# Designing a minibinder against an ESAT-6-like protein

The surface covered by the binder ran along the helices of an ESAT-6-like protein from Micrococcales and onto a loop between them. It was largely hydrophobic, with polar and charged side chains interspersed. The starting design was a three-helix minibinder of 84 residues.

Target sequence: MSAVFSVDTERISAASADIGHISAEIETQVAAMMGRLTALQDAWQGSASAGFQGVMSQWRGTQSQVRESLESVNRLLQQAGVQYADTEQANTAMFR

Starting binder sequence: MDFEELEEAFDEFLEENPGEPDSEEIEEFYEPMEKQYRYLSKLLDILRDVGGFLDEEKFKEQEEFLEKYMDFNERKFKKLLKLR

Structure prediction before any mutation:
């Protein structure tokens, strides 16, 4: 447990940047999937269209939850990176 | 969100409406699904590498959700889009 507090801040910062980029790519692909699902909506008529609308509604909820999860991960990493950087700066400043 | 409910709704819809979209329209889902799967896999690998050094409970909640979403993509949704 105590070894966890000595995590390399460069590794956390690099991970945060990578996850930020990867999160943006995931959101782009989720949006592309939603666009393609919407296009399929036009292929069905009548009661089949209503069934597809239900699936589309659930999928939109999933997209929102994925976005929220990716944002939470990003915030947790950014907070950790700032916290470790502040600790290193304070330790350096203690030198006289 | 209940990924099992979404999968069941999609399965049921496709069984009732086989072949309505042509194969080209269905294939257009493959590229963004595959890219999303690859990016999710990379993200989860990074989270596993650094997650043990951070607040495990907050990180674990998000990791578990994303793992469930990735499982939905890999097994269920991709299989559904390959059916005709």

All structures and changes in binding described here were computed, and none was measured. In each round, a script mutated the best design so far, called the current lead, and the variant was compared with it.

## The helix flanks and the binder's tail

Round 1 changed E to I at position 5, in the binder's first helix, where the glutamate only grazed target Q58. Predicted binding was essentially unchanged. The isoleucine stayed just as remote, probably leaving its hydrophobic surface little to cover, and the starting design remained the lead.

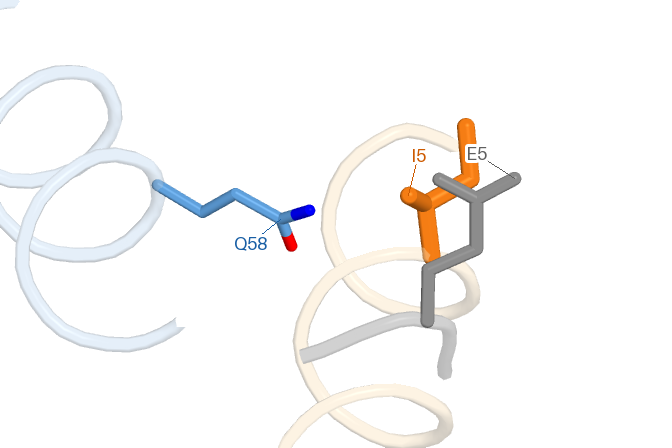
E to I at position 5 near target Q58, with the old side chain gray, the new one orange and target residues blue. In every panel, a dashed line is a polar contact in that particular model; the text goes by what most predictions agree on, which may be fewer bonds.

Round 2 combined E to Y at position 28, Q to L at position 62 and L to M at position 66. In the second helix, E28 lay against target R36 and made a backbone hydrogen bond with it. In the third, Q62 hydrogen-bonded to target S69 and touched S72 and V73, while L66 skimmed S69 and L70. The set made no appreciable difference to predicted binding and was not kept. Y28 preserved the interactions with R36, L62 retained only V73, and M66 had no stable contact.

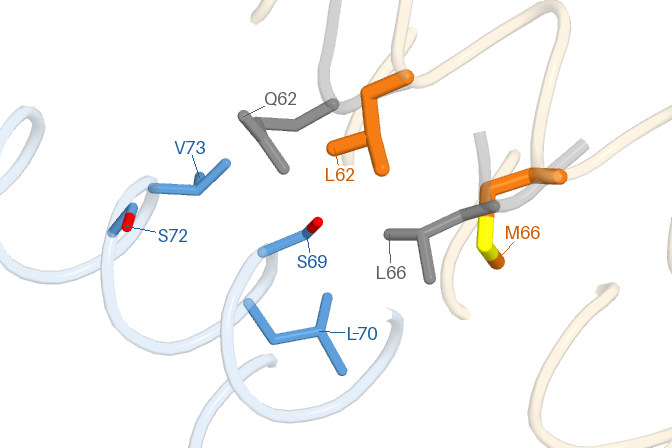
Q to L at position 62 and L to M at position 66, beside target S69, L70, S72 and V73.

Round 3 returned to the glutamate facing target R36, changing E to D at position 28. Again, predicted binding held level and the lead stood. The shorter acid kept the contact and the backbone hydrogen bond, suggesting that neither depended much on side-chain length.

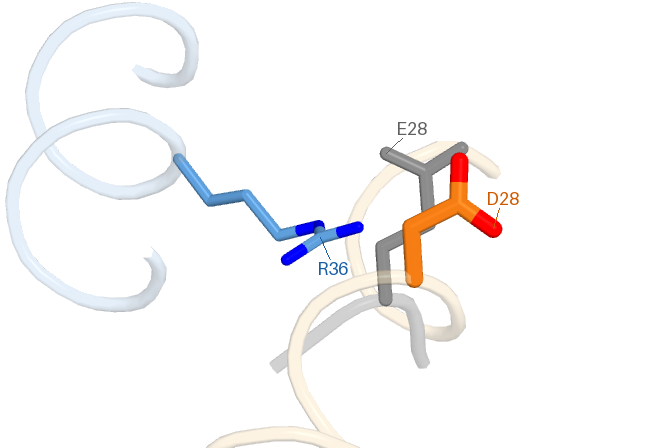
E to D at position 28, beside target R36.

Round 4 changed K to S at position 82, near the end of the third helix, where the lysine had no lasting contact with the target. This mutation was predicted to improve binding, and the variant became the current lead. The serine made no contact either. Elsewhere, binder E28 formed a salt bridge with target R36, binder L14 met target W44, and binder L54 reached target A80. Any effect was presumably indirect, since the local contacts did not explain it.

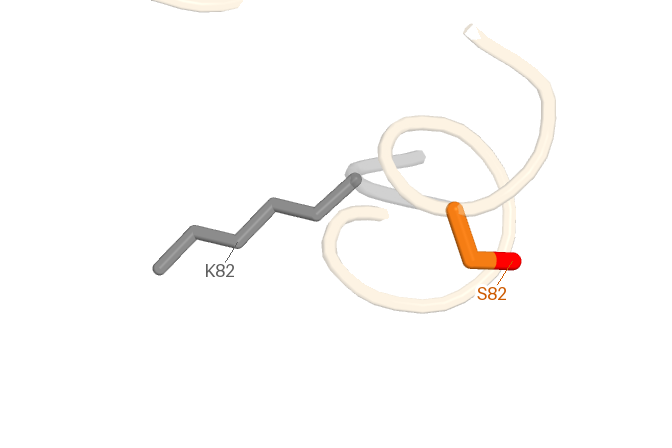
K to S at position 82, with no target residue close enough to be drawn.

## Aromatic side chains along the contact face

Round 5 introduced P to G at position 21, F to P at position 65 and F to W at position 72. The loop residue P21 rested on target A43. In the third helix, F65 covered target Q65, V66 and S69, and F72 met target W59. Together, the mutations were predicted to impair binding. W72 still met W59, but G21 lost its contact and P65 only brushed S69. Proline lacks the backbone NH needed within a helix, and glycine loosens loops, so either could have contributed.

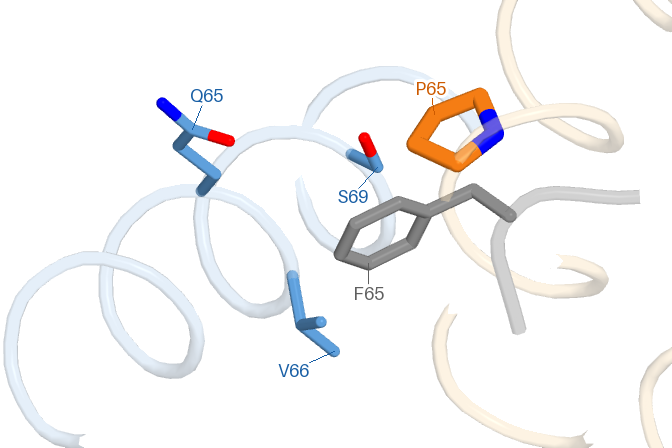
F to P at position 65, opposite target Q65, V66 and S69.

Round 6 changed E to W at position 28, Y to N at position 39 and F to H at position 59. E28 had held the salt bridge to target R36, Y39 had lain across target I22, E25 and I26, and F59 had covered target L76 and L77. The result was a predicted loss. W28 touched R36 and A39 but could not pair charges, N39 formed hydrogen bonds to E25 and Q29, and H59 no longer engaged the leucines. Reduced hydrophobic coverage was a plausible cause, although no single mutation could be blamed.

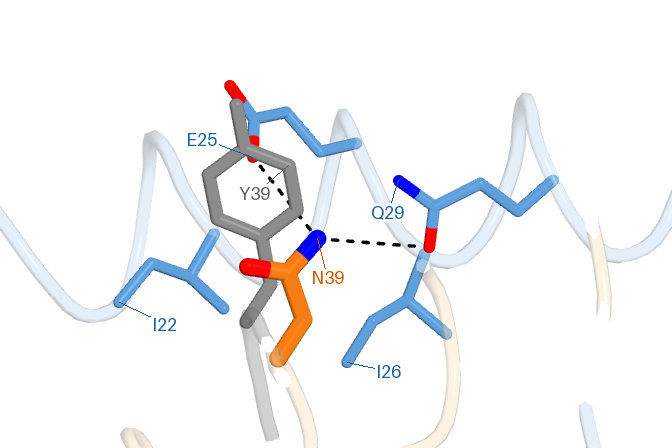
Y to N at position 39, with target I22, E25, I26 and Q29.

Round 7 changed F to Y at position 13. This first-helix phenylalanine sat among target W44, A48, G51, F52 and V55. The added hydroxyl was predicted to diminish binding. Tyrosine retained only W44, which suggested that the snug, nonpolar site had neither room nor a partner for a polar tip.

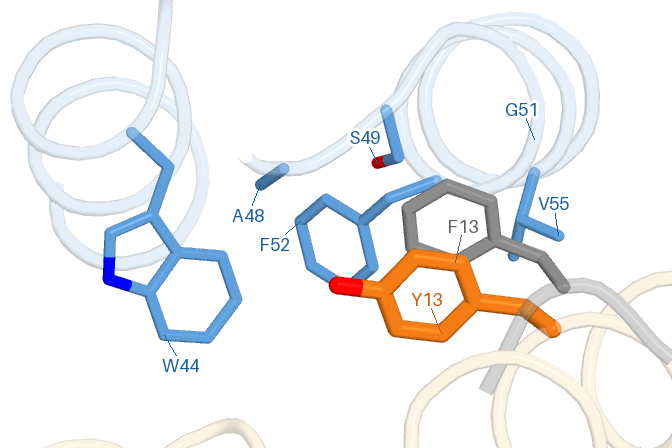
F to Y at position 13, among target W44, A48, G51, F52 and V55.

Round 8 paired F to L at position 13, in the same site, with Q to Y at position 62 and L to I at position 66. Q62 had hydrogen-bonded to target S69, which L66 also touched. A predicted loss followed. L13 kept most of the site but no longer reached V55, Y62 kept its neighbours without the hydrogen bond, and I66 hardly reached target V66. Less complete packing may have mattered, but the three effects were not separable.

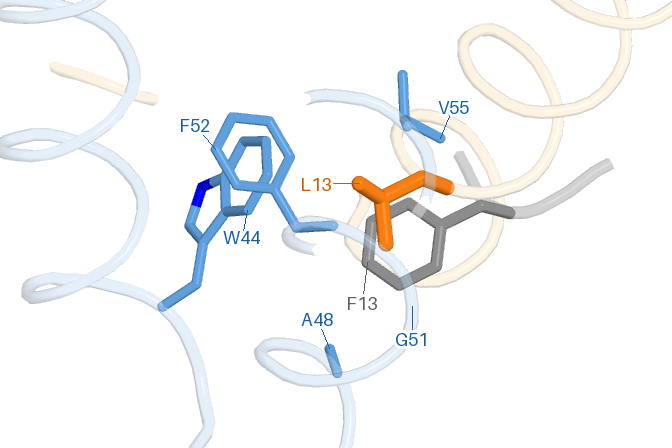
F to L at position 13, among target W44, A48, G51, F52 and V55.

Round 9 changed Y to W at position 39, F to M at position 53 and F to L at position 65. Y39 covered target I22, E25 and I26, F53 lay against target D8 and R11, and F65 spanned target Q65, V66 and S69. Predicted binding stayed about the same, so the lead was retained. W39 covered the same residues as tyrosine, while M53 touched only R11 and L65 only V66. These positions seemed to tolerate other sizeable hydrophobic groups, though opposing effects could have cancelled.

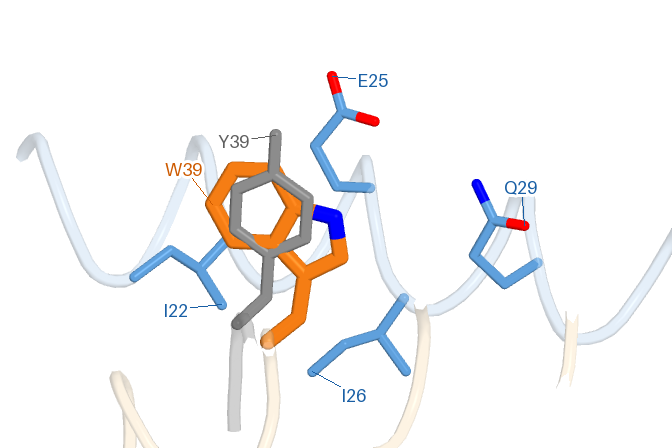
Y to W at position 39, with target I22, E25, I26 and Q29.

## Around the target's tryptophans and the helical face

Round 10 changed N to D at position 73, a third-helix residue just within reach of target M33 and W59. The mutation was predicted to impair binding. Aspartate kept only a faint contact with W59. A charge beside nonpolar residues may have been costly, although contacts also shifted far from the mutation.

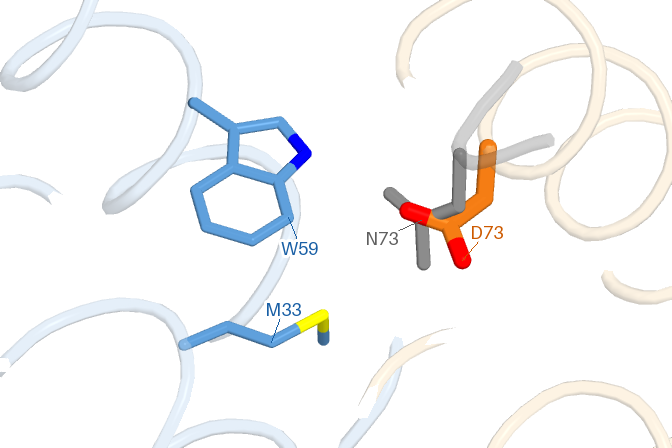
N to D at position 73, near target M33 and W59.

In round 11, the change was F to W at position 13, the residue nestled between target W44 and V55. Predicted binding declined. Tryptophan touched W44 and F52 but lost A48, G51 and V55, and nearby hydrogen bonds from binder N17 and E20 disappeared. Considered alongside tyrosine and leucine, this suggested a site closely matched to phenylalanine.

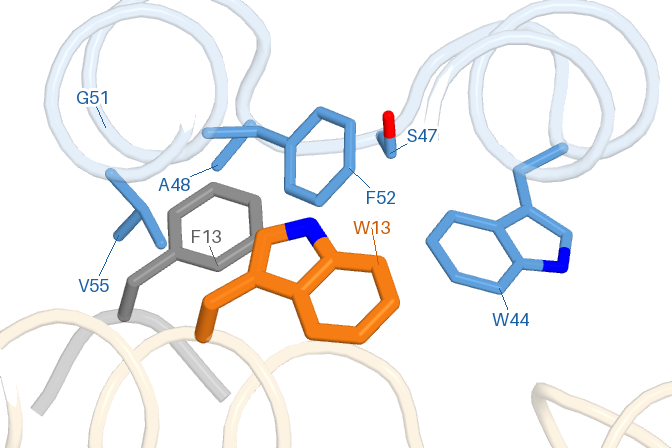
F to W at position 13, with target W44, A48, G51, F52 and V55.

Round 12 combined K to L at position 42, L to K at position 66 and N to V at position 73. K42 had grazed target I22, L66 had touched target S69, and N73 had lain at the fringe of target M33 and W59. The predicted loss was large. The binder could not be placed reliably, so its new contacts were unknown. Putting a charge near target V66 and L70 was one possible cause, untested on its own.

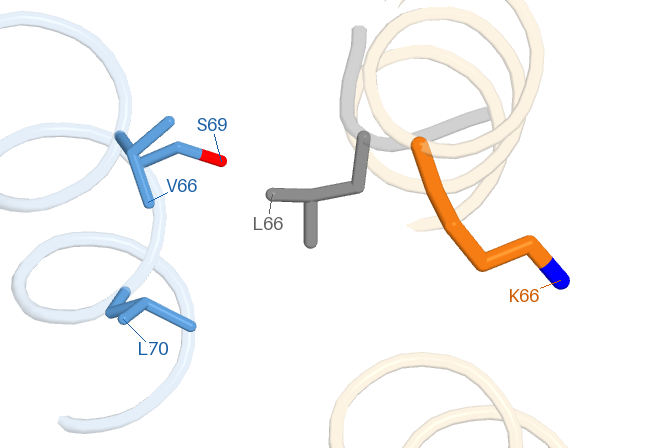
L to K at position 66, laid onto the earlier design's pose beside target V66, S69 and L70.

Round 13 changed L to A at position 14, where the leucine leaned on target W44 from the first helix. The substitution was predicted to diminish binding. Alanine made no stable contact, probably because it was too short to reach the ring. The loop hydrogen bonds from binder N17 to target W44 and from binder E20 to target A43 also vanished. They did so in variants with distant mutations too, and may simply have been fragile.

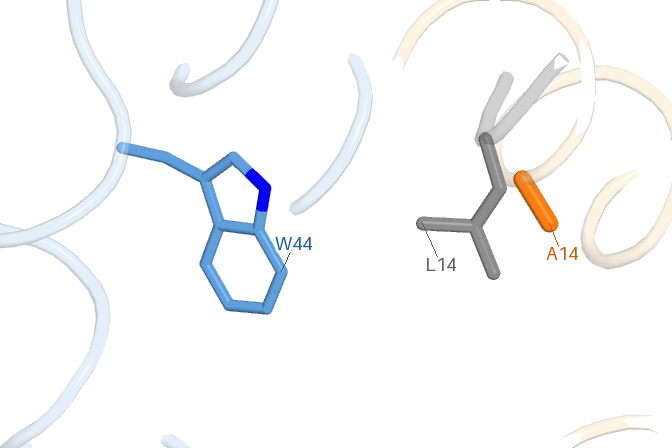
L to A at position 14, beside target W44.

Round 14 tested Y to N at position 39 alone, replacing the ring that lay over target I22, E25 and I26. This gave a predicted loss. As in round 6, asparagine still touched both isoleucines and hydrogen-bonded to E25 and Q29. Those bonds, which compete with water, apparently did not make up for the broad aromatic surface offered by tyrosine or tryptophan.

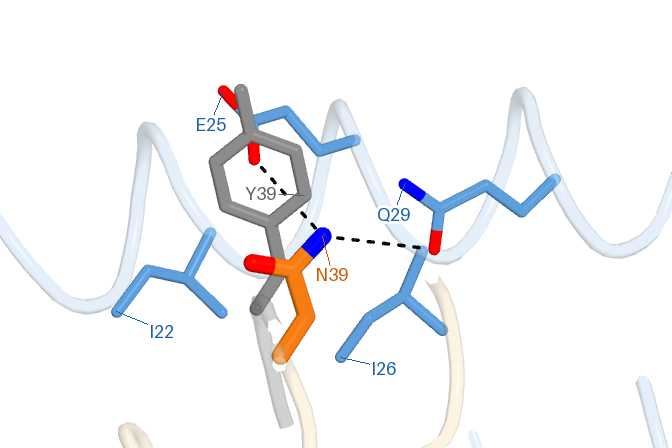
Y to N at position 39 as a single mutation, with target I22, E25, I26 and Q29.

Round 15 altered the second helix with K to Y at position 35, L to F at position 43 and L to A at position 54. K35 touched target Q29, L43 met target I22 and I26, and L54 met target I12 and A80. The combination was predicted to impair binding. Y35 stayed on Q29, and F43 reached I19, I22, L70 and V73, but A54 merely skimmed Q83. Lost packing at position 54 or crowding at position 43 could have been responsible.

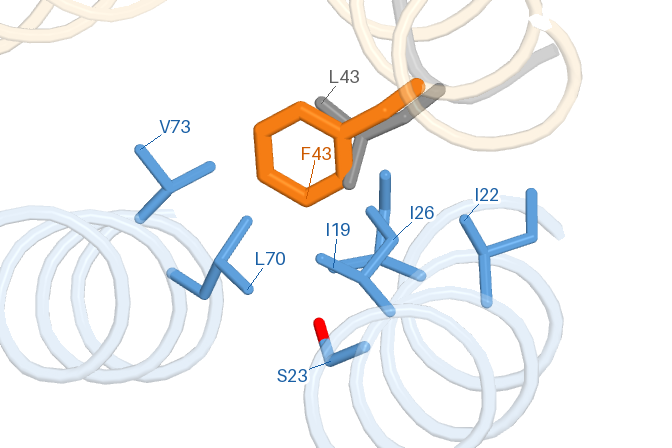
L to F at position 43, among target I19, I22, I26, L70 and V73.

Round 16 changed N to F at position 73, where the asparagine approached target M33 and W59 only loosely. The outcome was a predicted loss. The ring did settle against both residues, but the binder's L14, N17 and E20 lost their earlier interactions with target W44 and A43. Neither an acid nor an aromatic ring had improved on asparagine, and the local contacts offered no common explanation.

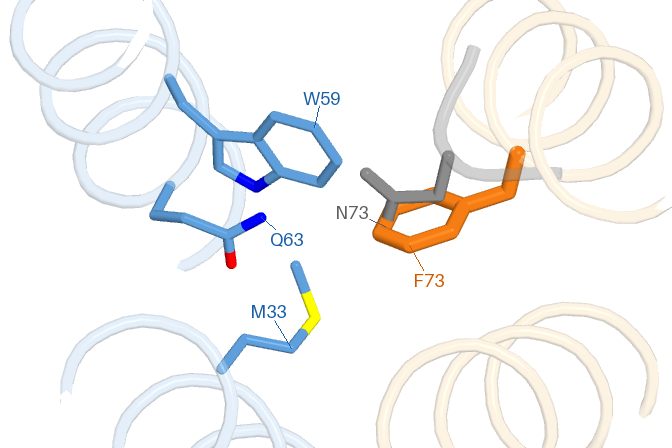
N to F at position 73, with target M33, W59 and Q63.

Round 17 changed M to Y at position 1, the binder's amino terminus, which rested against target Q65. This was predicted to diminish binding sharply. Tyrosine still touched Q65, while binder F10 lost target W59 and binder N17 lost target W44 and A48. Contacts at the mutated residue did not account for so large an effect.

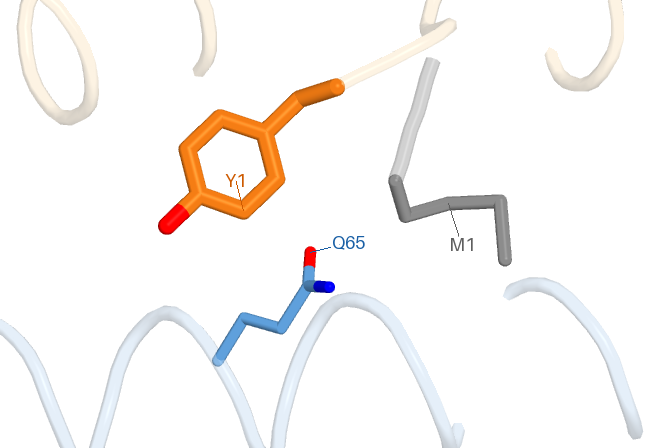
M to Y at position 1, beside target Q65.

Round 18 brought together A to Q at position 9, I to Y at position 46 and F to W at position 53. A9 lay marginally near target V55 and Q58, I46 met target A15 and I19, and F53 met target D8 and R11. Binding was predicted to weaken. Q9 hydrogen-bonded to Q58, Y46 spread onto I22 and hydrogen-bonded to D18, and W53 shifted to I12. Binder L43 lost target I22, so the added bulk may have disturbed existing packing.

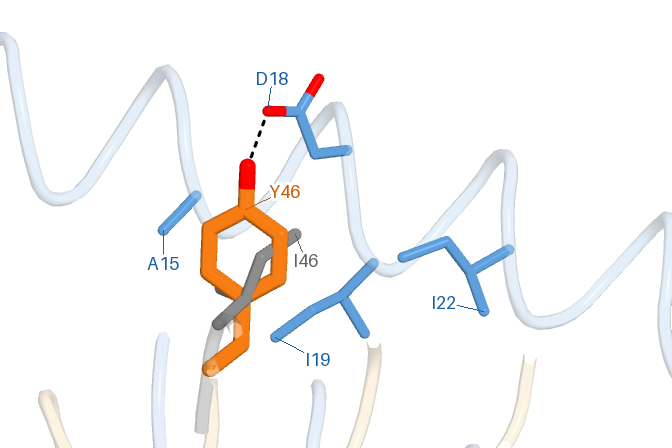
I to Y at position 46, with target A15, D18, I19 and I22.

Round 19 combined Q to L at position 36, V to M at position 50 and L to W at position 66. Q36 touched target V30, V50 fell mostly short of target R11, A15 and L77, and L66 touched target S69. The set was predicted to boost binding and became the current lead. L36 lay against I26 and Q29, M50 bridged A15 and L77, and W66 covered V66, S69 and L70. Fuller hydrophobic packing probably outweighed the loss of the salt bridge between binder E28 and target R36, although no mutation was tested alone.

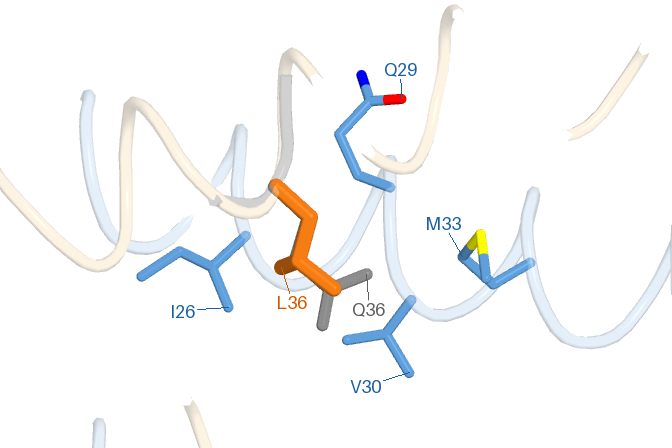
Q to L at position 36, with target I26, Q29, V30 and M33.

## The whole interface

The best design overall came from round 19. It carried K to S at position 82, Q to L at position 36, V to M at position 50 and L to W at position 66. Its interface was modelled with confidence, and it was predicted to bind far better than the starting design.

Final binder sequence: MDFEELEEAFDEFLEENPGEPDSEEIEEFYEPMEKLYRYLSKLLDILRDMGGFLDEEKFKEQEEFWEKYMDFNERKFKKLLSLR

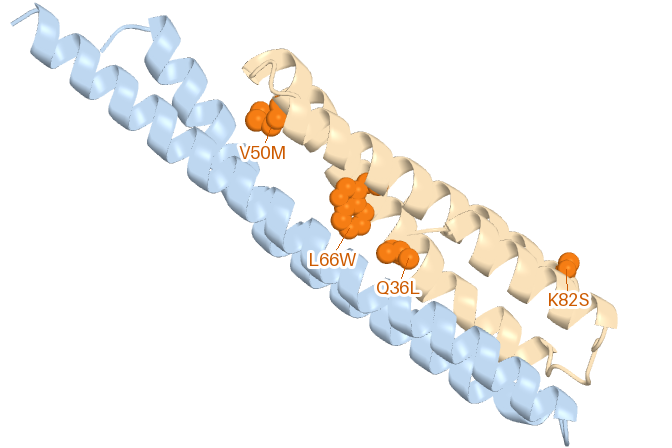
The whole final complex, with the target pale blue, the binder pale orange and the side chains that differ from the start as orange spheres.

The predictions favored close hydrophobic coverage along this target. Near its loop, they favored phenylalanine at binder position 13, against target W44, A48, G51, F52 and V55, with leucine at position 14 also meeting W44. Over target I22 and I26, they favored a broad aromatic ring at binder position 39. Leucine at 36, methionine at 50 and tryptophan at 66 were favored as a group, covering nonpolar surface that included target I26, A15, L77, V66 and L70. Binder F29, L54 and F59 extended the coverage to target L37, I12 and L76, respectively, though their individual contributions were not established.

Binder positions 5 and 28 tolerated the single substitutions tried. Serine at 82 and the original M1 and N73 were preferred for less evident reasons. The predictions argued against enlarging F13, shortening L14 or trading the ring at 39 for small polar contacts, and, less directly, against proline at 65 or lysine at 66. Added bulk and hydrogen bonds did not guarantee a predicted gain, and side chains appeared most useful where they filled loose nonpolar space without disturbing their neighbours.